# Side-chain variants of a minibinder against toxin Y4kP

The starting design is an 89-residue minibinder, modelled with a short strand and three helices set against its target, the bacterial toxin Y4kP.

Target sequence: MSKASLKWLRLALRDLDKIASYIAKDNPTAAQKVVQRIYEVALNLRDYPALGRLGRVPGTRELIISGFPFILVYRVKGRRVEILRVLHGARKWPPDKNNF

Starting binder sequence: MTKEEYAEYLKEQLEKLKKEHPEDYEKLMELVKKMDEHPSDEDPVFVVGKNDGNGGVAFPEEEAPEIFLHAIIILRLRRKLREIKEEKQ

Computed backbone of the complex, before any changes:
């Protein structure tokens, strides 16, 4: 049986750019490893799309990345898993006015 | 390392991708252009597997993990170069 597809939305890549840039100012290798880890956890959602809890935004789910202060916000559309955001635990979610 | 040294490190990583996997490099440049066009922050841009016609640039599953890292490297390089330019003003 074919797996659900995985898609990354524009805003999720912007979140990763910001996370990786923050870490990379002190440790470029660690930034790359963190991005790789986040990618791997997201890929697992193709097999287990209901793994994350129902999200604070209707129609979404949230998966806490164990060992890291990151949360994947995603949705499932048929056979697609779409990664909407990658939140650092200190960020507000959902955003009110800033749409971040 | 300095901002200029870090930018050069990132450029070296991208040149390696371009030499070793030119088709993937060109698709990645297309993805970066789509991010600049700003049709929607919620449009898909990086697709693992086959493109199903719902937007974004698709990369084969076996190659996608490394290409995904390079996508973030390009975004980080663009951010770093912008920072360096702003310091010179």
């Amino acid at each position: 049986m074919s797996k659900a597809s995985l898609k990354w939305l524009r805003l999720a890549l912007r979140d990763l750019d910001k996370i990786a840039s923050y870490i990379a100012k002190d440790n470029p290798t660690a930034a790359q490893k963190v991005v790789q880890r986040i990618y791997e956890v997201a890929l697992n959602l193709r097999d287990y799309p209901a793994l994350g809890r129902l999200g604070r935004v209707p129609g979404t789910r949230e998966l806490i990345i164990s060992g890291f202060p990151f949360i994947l916000v995603y949705r499932v559309k048929g056979r697609r898993v779409e990664i909407l955001r990658v939140l650092h635990g200190a960020r507000k979610w959902p955003p009110d006015k800033n749409n971040f | 390392m300095t901002k200029e040294e870090y930018a050069e490190y990132l450029k070296e990583q991208l040149e390696k991708l371009k030499k070793e996997h030119p088709e993937d490099y060109e698709k990645l440049m297309e993805l970066v252009k789509k991010m600049d066009e700003h049709p929607s922050d919620e449009d898909p841009v990086f697709v693992v597997g086959k493109n199903d016609g719902n937007g974004g640039v698709a990369f084969p599953e076996e190659e996608a993990p490394e290409i995904f890292l390079h996508a973030i490297i390009i975004l980080r390089l663009r951010r770093k170069l912008r920072e360096i330019k702003e310091e010179k003003q």

The binder's strand pairs with a strand of the target, with Val45, Phe46 and Val48 making backbone hydrogen bonds to target Trp8 and Leu6. From the binder's third helix, Phe68, Ile72 and Leu75 meet a hydrophobic surface formed by target Trp8, Leu13, Leu16, Val35 and Tyr39. The first helix reaches target Ala24 and Pro28, the second lies by target Arg10, and salt bridges ring the interface.

All structures and effects on binding described here are computed, not measured. Each mutant of the binder is made from, and compared with, the parent sequence, meaning the best design up to that point.

## The loops and the helix contacts

Asn54Asp ranks about level with the parent sequence and is not kept. In the loop after the binder's strand, asparagine only grazes target Lys7 and Arg80. Aspartate forms a salt bridge with that arginine but also comes close to target Glu82, so attraction and repulsion may cancel.

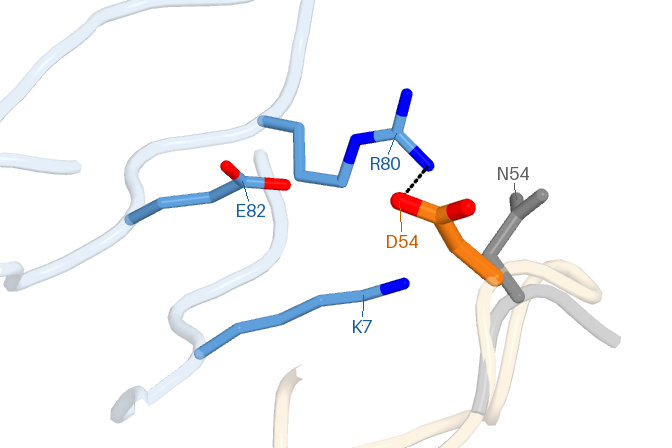
Asn54Asp, with the old side chain in gray, the new one in orange, and target Lys7, Arg80 and Glu82 in blue. Only one of the repeated predictions is pictured each time, with dashes for its possible hydrogen bonds; the text counts only contacts that most of the models share.

Tyr6Ile ranks higher and becomes the parent sequence. Tyrosine in the first helix rests against target Ala24 and Pro28, whereas isoleucine makes no lasting contact with the target. The contacts alone do not explain the gain, although a smaller side chain may let this helix settle more comfortably.

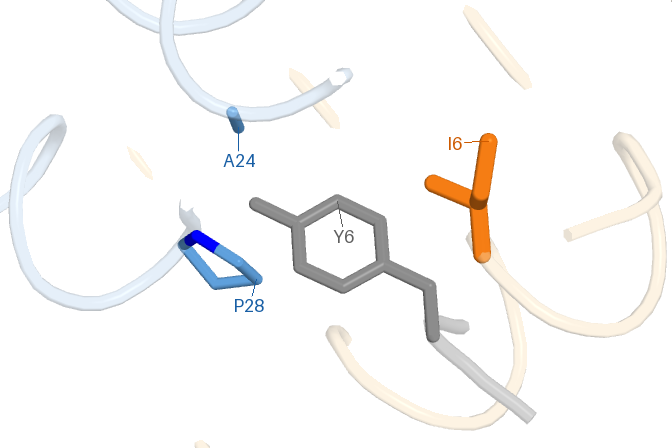
Tyr6Ile beside target Ala24 and Pro28.

Ile72Leu is predicted to destabilize the complex, so isoleucine stays. From the third helix, isoleucine fits against target Leu13, Leu16 and Val35; leucine keeps the latter two but exchanges Leu13 for Asp17. Nearby, binder Leu75 loses target Leu13, and binder Arg76 loses target Asp17 and Ala20. The two side chains are isomers, which suggests that this surface is sensitive to where the chain branches.

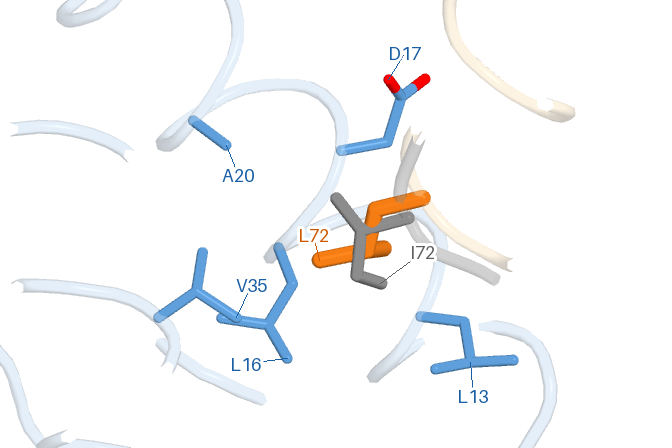
Ile72Leu among target Leu13, Leu16, Asp17, Ala20 and Val35.

Pro39Glu leaves the ranking essentially unchanged and is set aside. Proline, in the loop before the strand, lies against target Arg10, which glutamate hardly reaches. Placing an opposite charge near an arginine does not by itself produce a salt bridge.

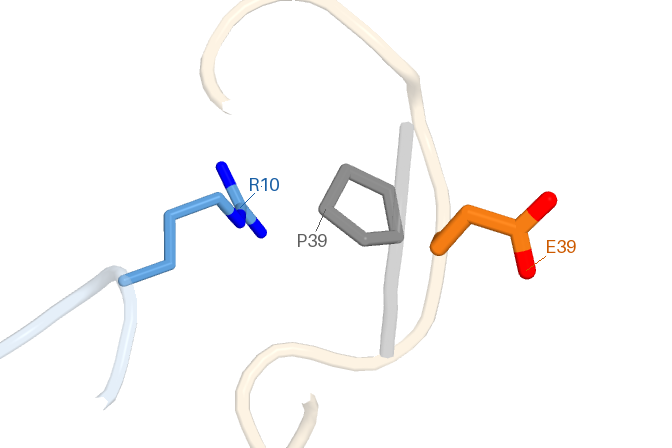
Pro39Glu next to target Arg10.

Ile6Val + Arg76Met scores above the parent sequence, and both mutations are carried forward. Valine in the first helix brushes target Ala24, where isoleucine has no steady partner. In the third helix, arginine lies against target Asp17 and Ala20, while methionine keeps only the alanine, a reasonable partner for a nonpolar chain.

Elsewhere, binder Met1 meets target Pro28, binder Tyr9 hydrogen-bonds to target Gln32, and binder Asp41 gains a backbone hydrogen bond with target Arg10. The salt bridge from binder Glu42 to target Arg75 disappears. The gain may come from a small reseating of the binder, and neither mutation can be credited alone.

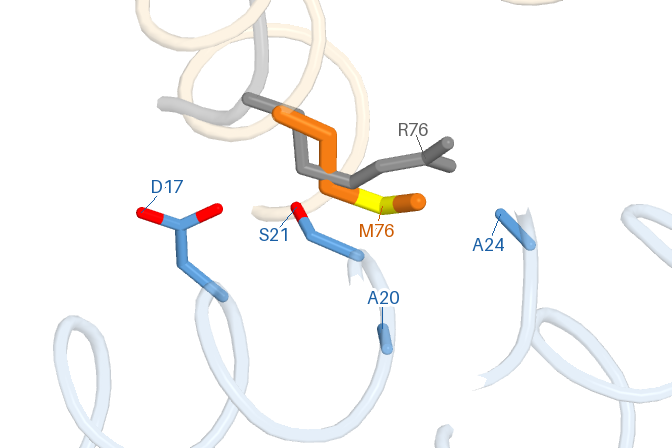
Arg76Met with target Asp17, Ala20, Ser21 and Ala24.

Lys80Val is expected neither to help nor to hurt, and lysine remains. Neither side chain at this third-helix position holds a contact with the target. The backbone bond between binder Asp41 and target Arg10 drops out at no evident cost.

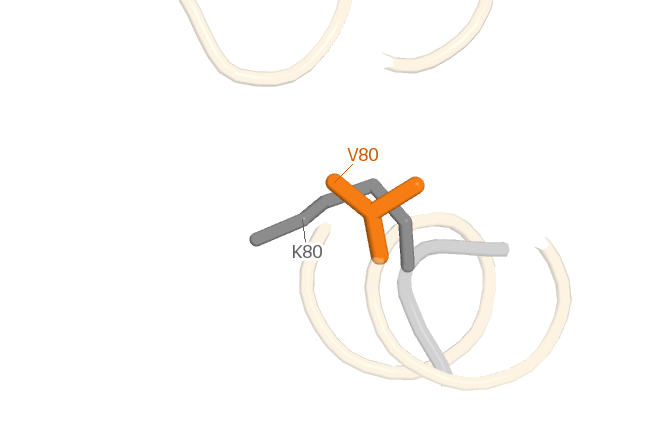
Lys80Val, with no target residue near enough to be drawn.

## The charged rim

Glu42Phe + Asp52Leu ranks far lower and is discarded. In the parent sequence these loop residues flank the strand, with Glu42 against target Phe100 and Asp52 forming salt bridges to target Lys7 and Arg80. The mutant cannot be placed on the target with confidence, so its contacts are unknown. Large hydrophobic groups may be ill suited to one or both polar loop sites, but the two effects cannot be separated.

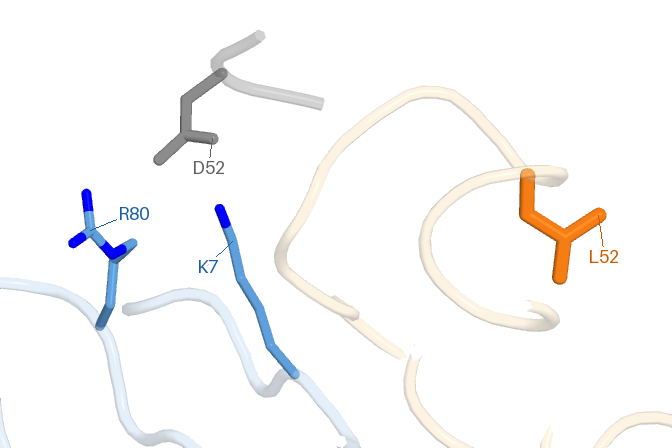
Asp52Leu, with the mutant laid onto the pose of the parent sequence, near target Lys7 and Arg80.

Glu61Tyr + Arg79Asp scores below the parent sequence and is not adopted. The loop glutamate forms salt bridges with target Lys3 and Arg46, whereas tyrosine merely leans on the arginine. In the third helix, the salt bridge from Arg79 to target Asp17 gives way to two neighbouring negative charges. Backbone bonds from binder Asp41 and Asp43 to the target's Arg10–Leu11 segment also vanish. Repulsion is a plausible contributor, though either mutation could be responsible.

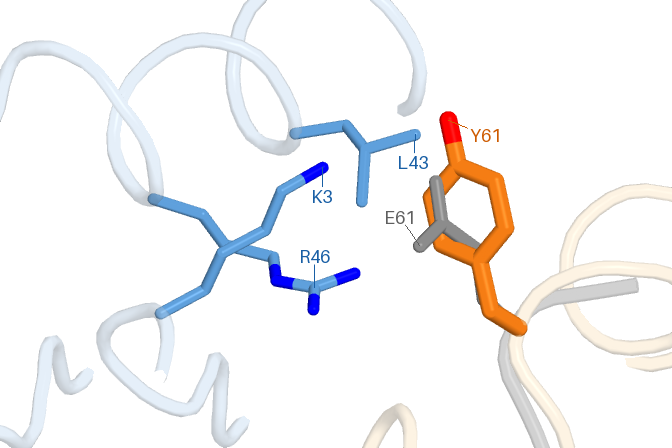
Glu61Tyr with target Lys3, Leu43 and Arg46.

## The strand, the hydrophobic surface and their neighbours

Phe46Met makes no appreciable difference to the ranking, and phenylalanine is retained. Methionine gives up the ring's packing against target Trp8 but preserves the backbone hydrogen bond to it. This strand position appears to contribute mainly through its backbone.

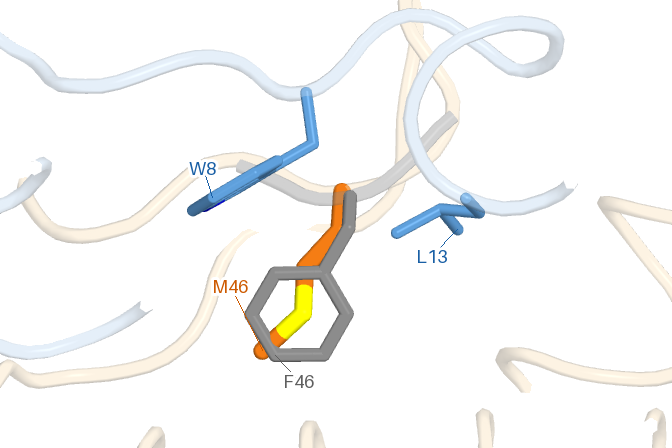
Phe46Met beside target Trp8 and Leu13.

Phe68Ile is predicted to destabilize the complex severely and is dropped. The ring extends from the third helix to target Trp8, Leu13, Leu16, Val35 and Tyr39. Isoleucine no longer reaches target Leu16 or Val35, and binder Leu75 also loses target Leu13. The shorter, branched side chain probably leaves this pocket underfilled. Unlike binder Phe46, this phenylalanine spans the target's strand and helices, which may explain its greater importance.

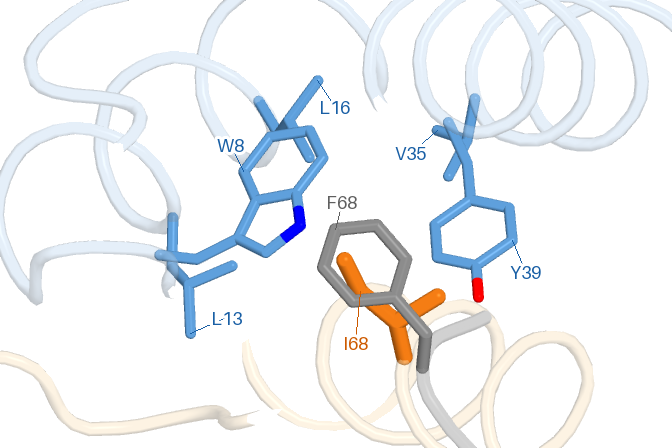
Phe68Ile among target Trp8, Leu13, Leu16, Val35 and Tyr39.

Lys34Tyr is expected to help, and it joins the parent sequence. Neither lysine nor tyrosine at this second-helix position has a persistent target contact. Binder Val48 gains packing against target Leu43, while the backbone bond from binder Asp41 to target Arg10, which comes and goes between models, is absent. An indirect effect on the binder's own packing is possible, but the contacts do not establish a cause.

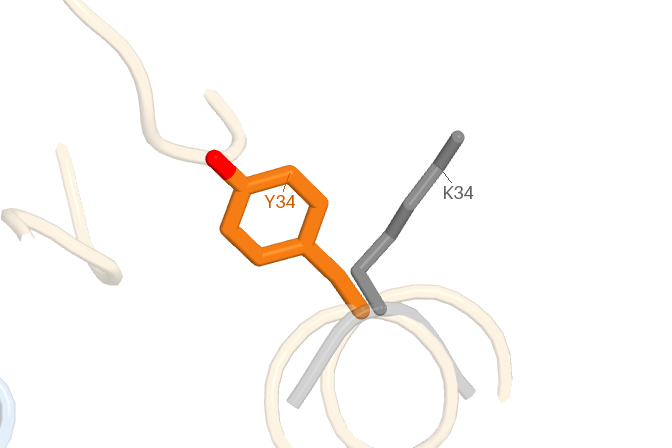
Lys34Tyr, with no target residue close enough to appear.

Pro65Glu scores on a par with the parent sequence, which keeps its proline. Both residues sit against target Tyr39 from the third helix. Glutamate adds a hydrogen bond to target Gln36 and a backbone hydrogen bond to the tyrosine, but it approaches target Glu40, and binder Leu69 loses target Gln32. The new bonds may be offset by the like charge and the lost packing.

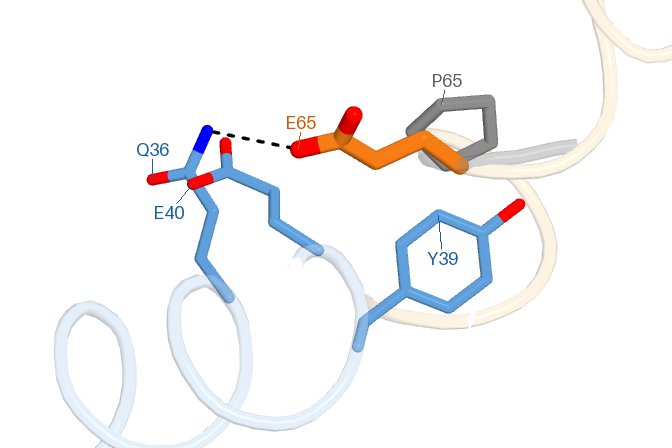
Pro65Glu with target Gln36, Tyr39 and Glu40.

## The polar edges

For Asp36Glu + Asp52Gln the ranking holds steady, and neither mutation is kept. Position 36, in the second helix, loses a marginal contact with target Arg10. Glutamine at 52 gives up the salt bridges to target Lys7 and Arg80, while binder Tyr9 gains packing against target Gln32. These salt bridges seem dispensable here, so their loss alone is unlikely to explain the steep fall of Glu42Phe + Asp52Leu.

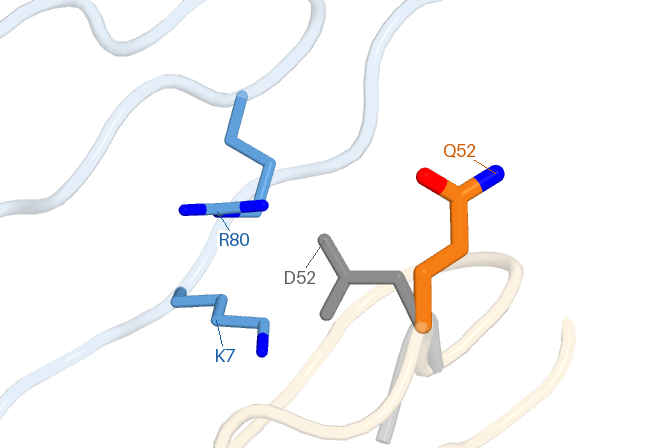
Asp52Gln near target Lys7 and Arg80.

Asn51Asp ranks alongside the parent sequence and does not replace it. The loop asparagine hydrogen-bonds to target Lys7, but aspartate finds no steady partner despite its complementary charge. Water competes well for polar groups at an interface's edge, which may make this bond cheap to lose.

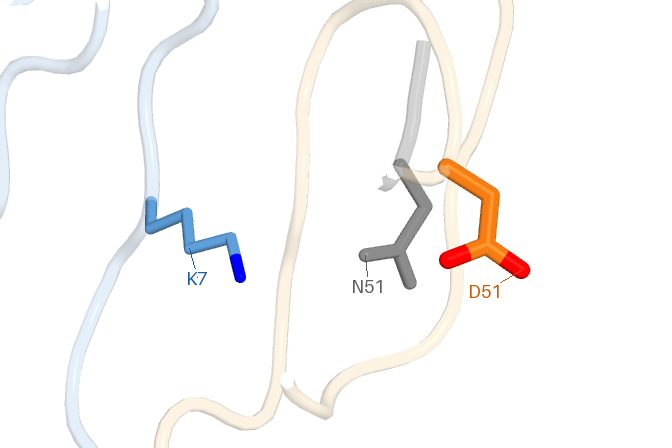
Asn51Asp beside target Lys7.

Arg79Thr is predicted to leave the stability of the complex about the same, so arginine stays. Threonine replaces the salt bridge to target Asp17 with a hydrogen bond. A neutral donor apparently suffices at this third-helix position, whereas the earlier aspartate sets one acid against another.

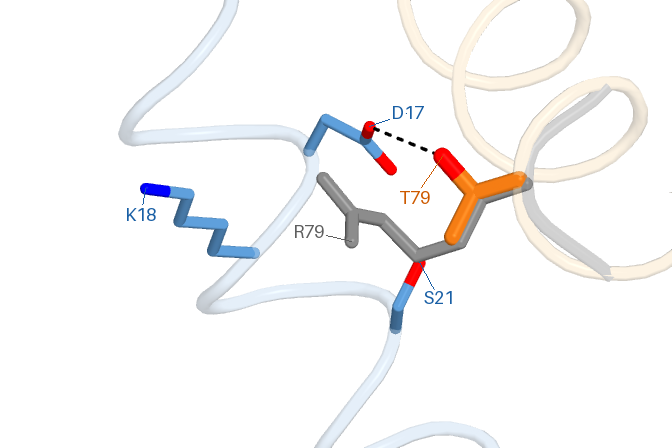
Arg79Thr with target Asp17, Lys18 and Ser21.

Met1Val scores much like the parent sequence and is left out. At the binder's amino terminus, methionine touches target Pro28; valine instead lies against target Lys25 and forms a backbone hydrogen bond with it. Binder Tyr9 also gains packing against target Gln32. The chain end seems to have alternative placements of similar value.

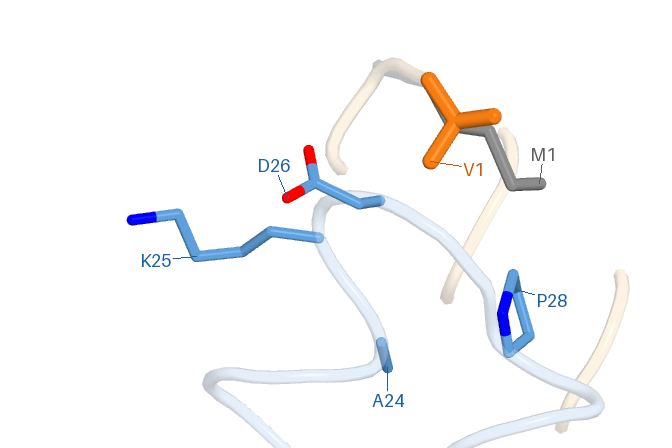
Met1Val near target Ala24, Lys25, Asp26 and Pro28.

Glu42Asp + Leu69Val has little expected effect and is not carried forward. The loop glutamate only skims target Leu9 and Phe100, and aspartate retains the faint contact with Leu9. In the third helix, Leu69 touches target Gln32, Val35 and Gln36, while valine reaches only Gln36. Position 69 thus appears to tolerate a shorter side chain better than its neighbour Phe68, perhaps because it faces the more polar margin of the pocket.

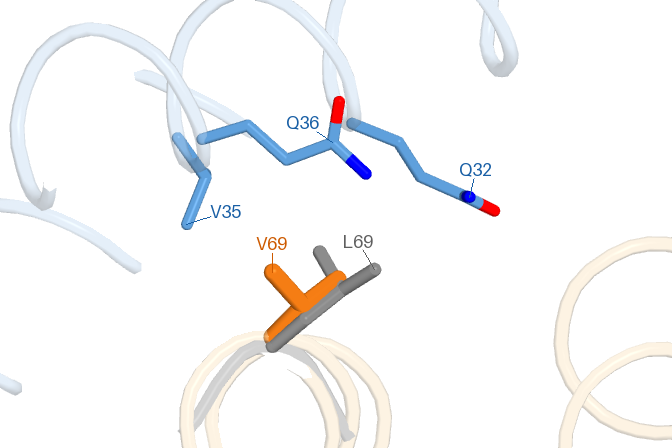
Leu69Val with target Gln32, Val35 and Gln36.

Asp43Gln + Val47Asn ranks about the same, leaving the parent sequence in place. Loop position 43 keeps its backbone hydrogen bond with target Arg10. On the strand, asparagine lies against target Lys7 as valine does and adds a hydrogen bond to it, while binder Met35 loses target Leu13. The tolerance probably reflects how much survives: the backbone bond needs no particular side chain, and asparagine is close to valine in size.

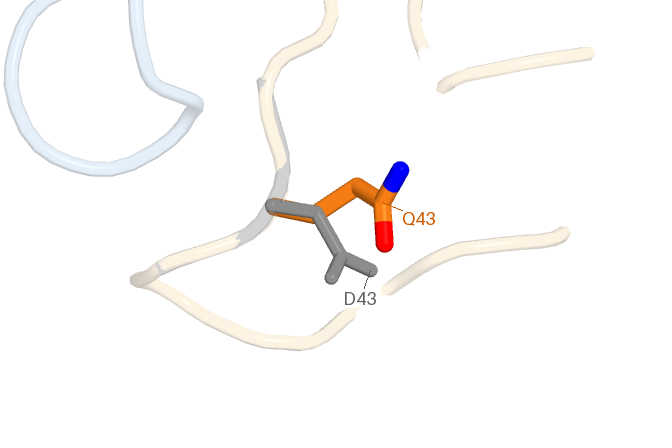
Asp43Gln, shown without any target residue.

## The whole interface

The best design overall carries Tyr6Val + Lys34Tyr + Arg76Met relative to the start. It ranks far higher than the starting design, and its interface is predicted with confidence.

Final binder sequence: MTKEEVAEYLKEQLEKLKKEHPEDYEKLMELVKYMDEHPSDEDPVFVVGKNDGNGGVAFPEEEAPEIFLHAIIILMLRRKLREIKEEKQ

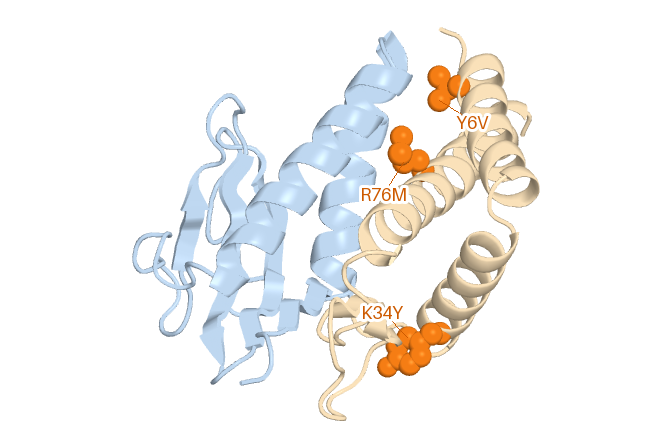
The final complex, with the target in pale blue, the binder in pale orange, and the side chains that differ from the start as orange spheres.

The predictions favor a binder that pairs its strand, residues 45 to 48, with target Leu6 and Trp8 and closely fills the adjoining hydrophobic surface. The clearest side-chain preferences lie in the third helix: a large aromatic ring at 68, reaching target Leu16 and Val35, and the beta-branched shape of isoleucine at 72. Binder positions 46, 47 and 69 are more accommodating.

Around this centre, the favored binder has a small aliphatic residue at 6, near target Ala24, together with methionine at 76 against target Ala20. Tyrosine is preferred to lysine at 34, although it has no steady target contact. Opposite target Asp17, position 79 can carry either a positive charge or a neutral hydrogen-bond donor, and extra polar contacts at the rim bring little predicted benefit on their own.

The predictions argue against shrinking binder Phe68 or changing the branching at 72. They also disfavor making loop positions 42 and 52 both hydrophobic, and combining an acid at 79 with the loss of the glutamate at 61 that pairs with target Arg46.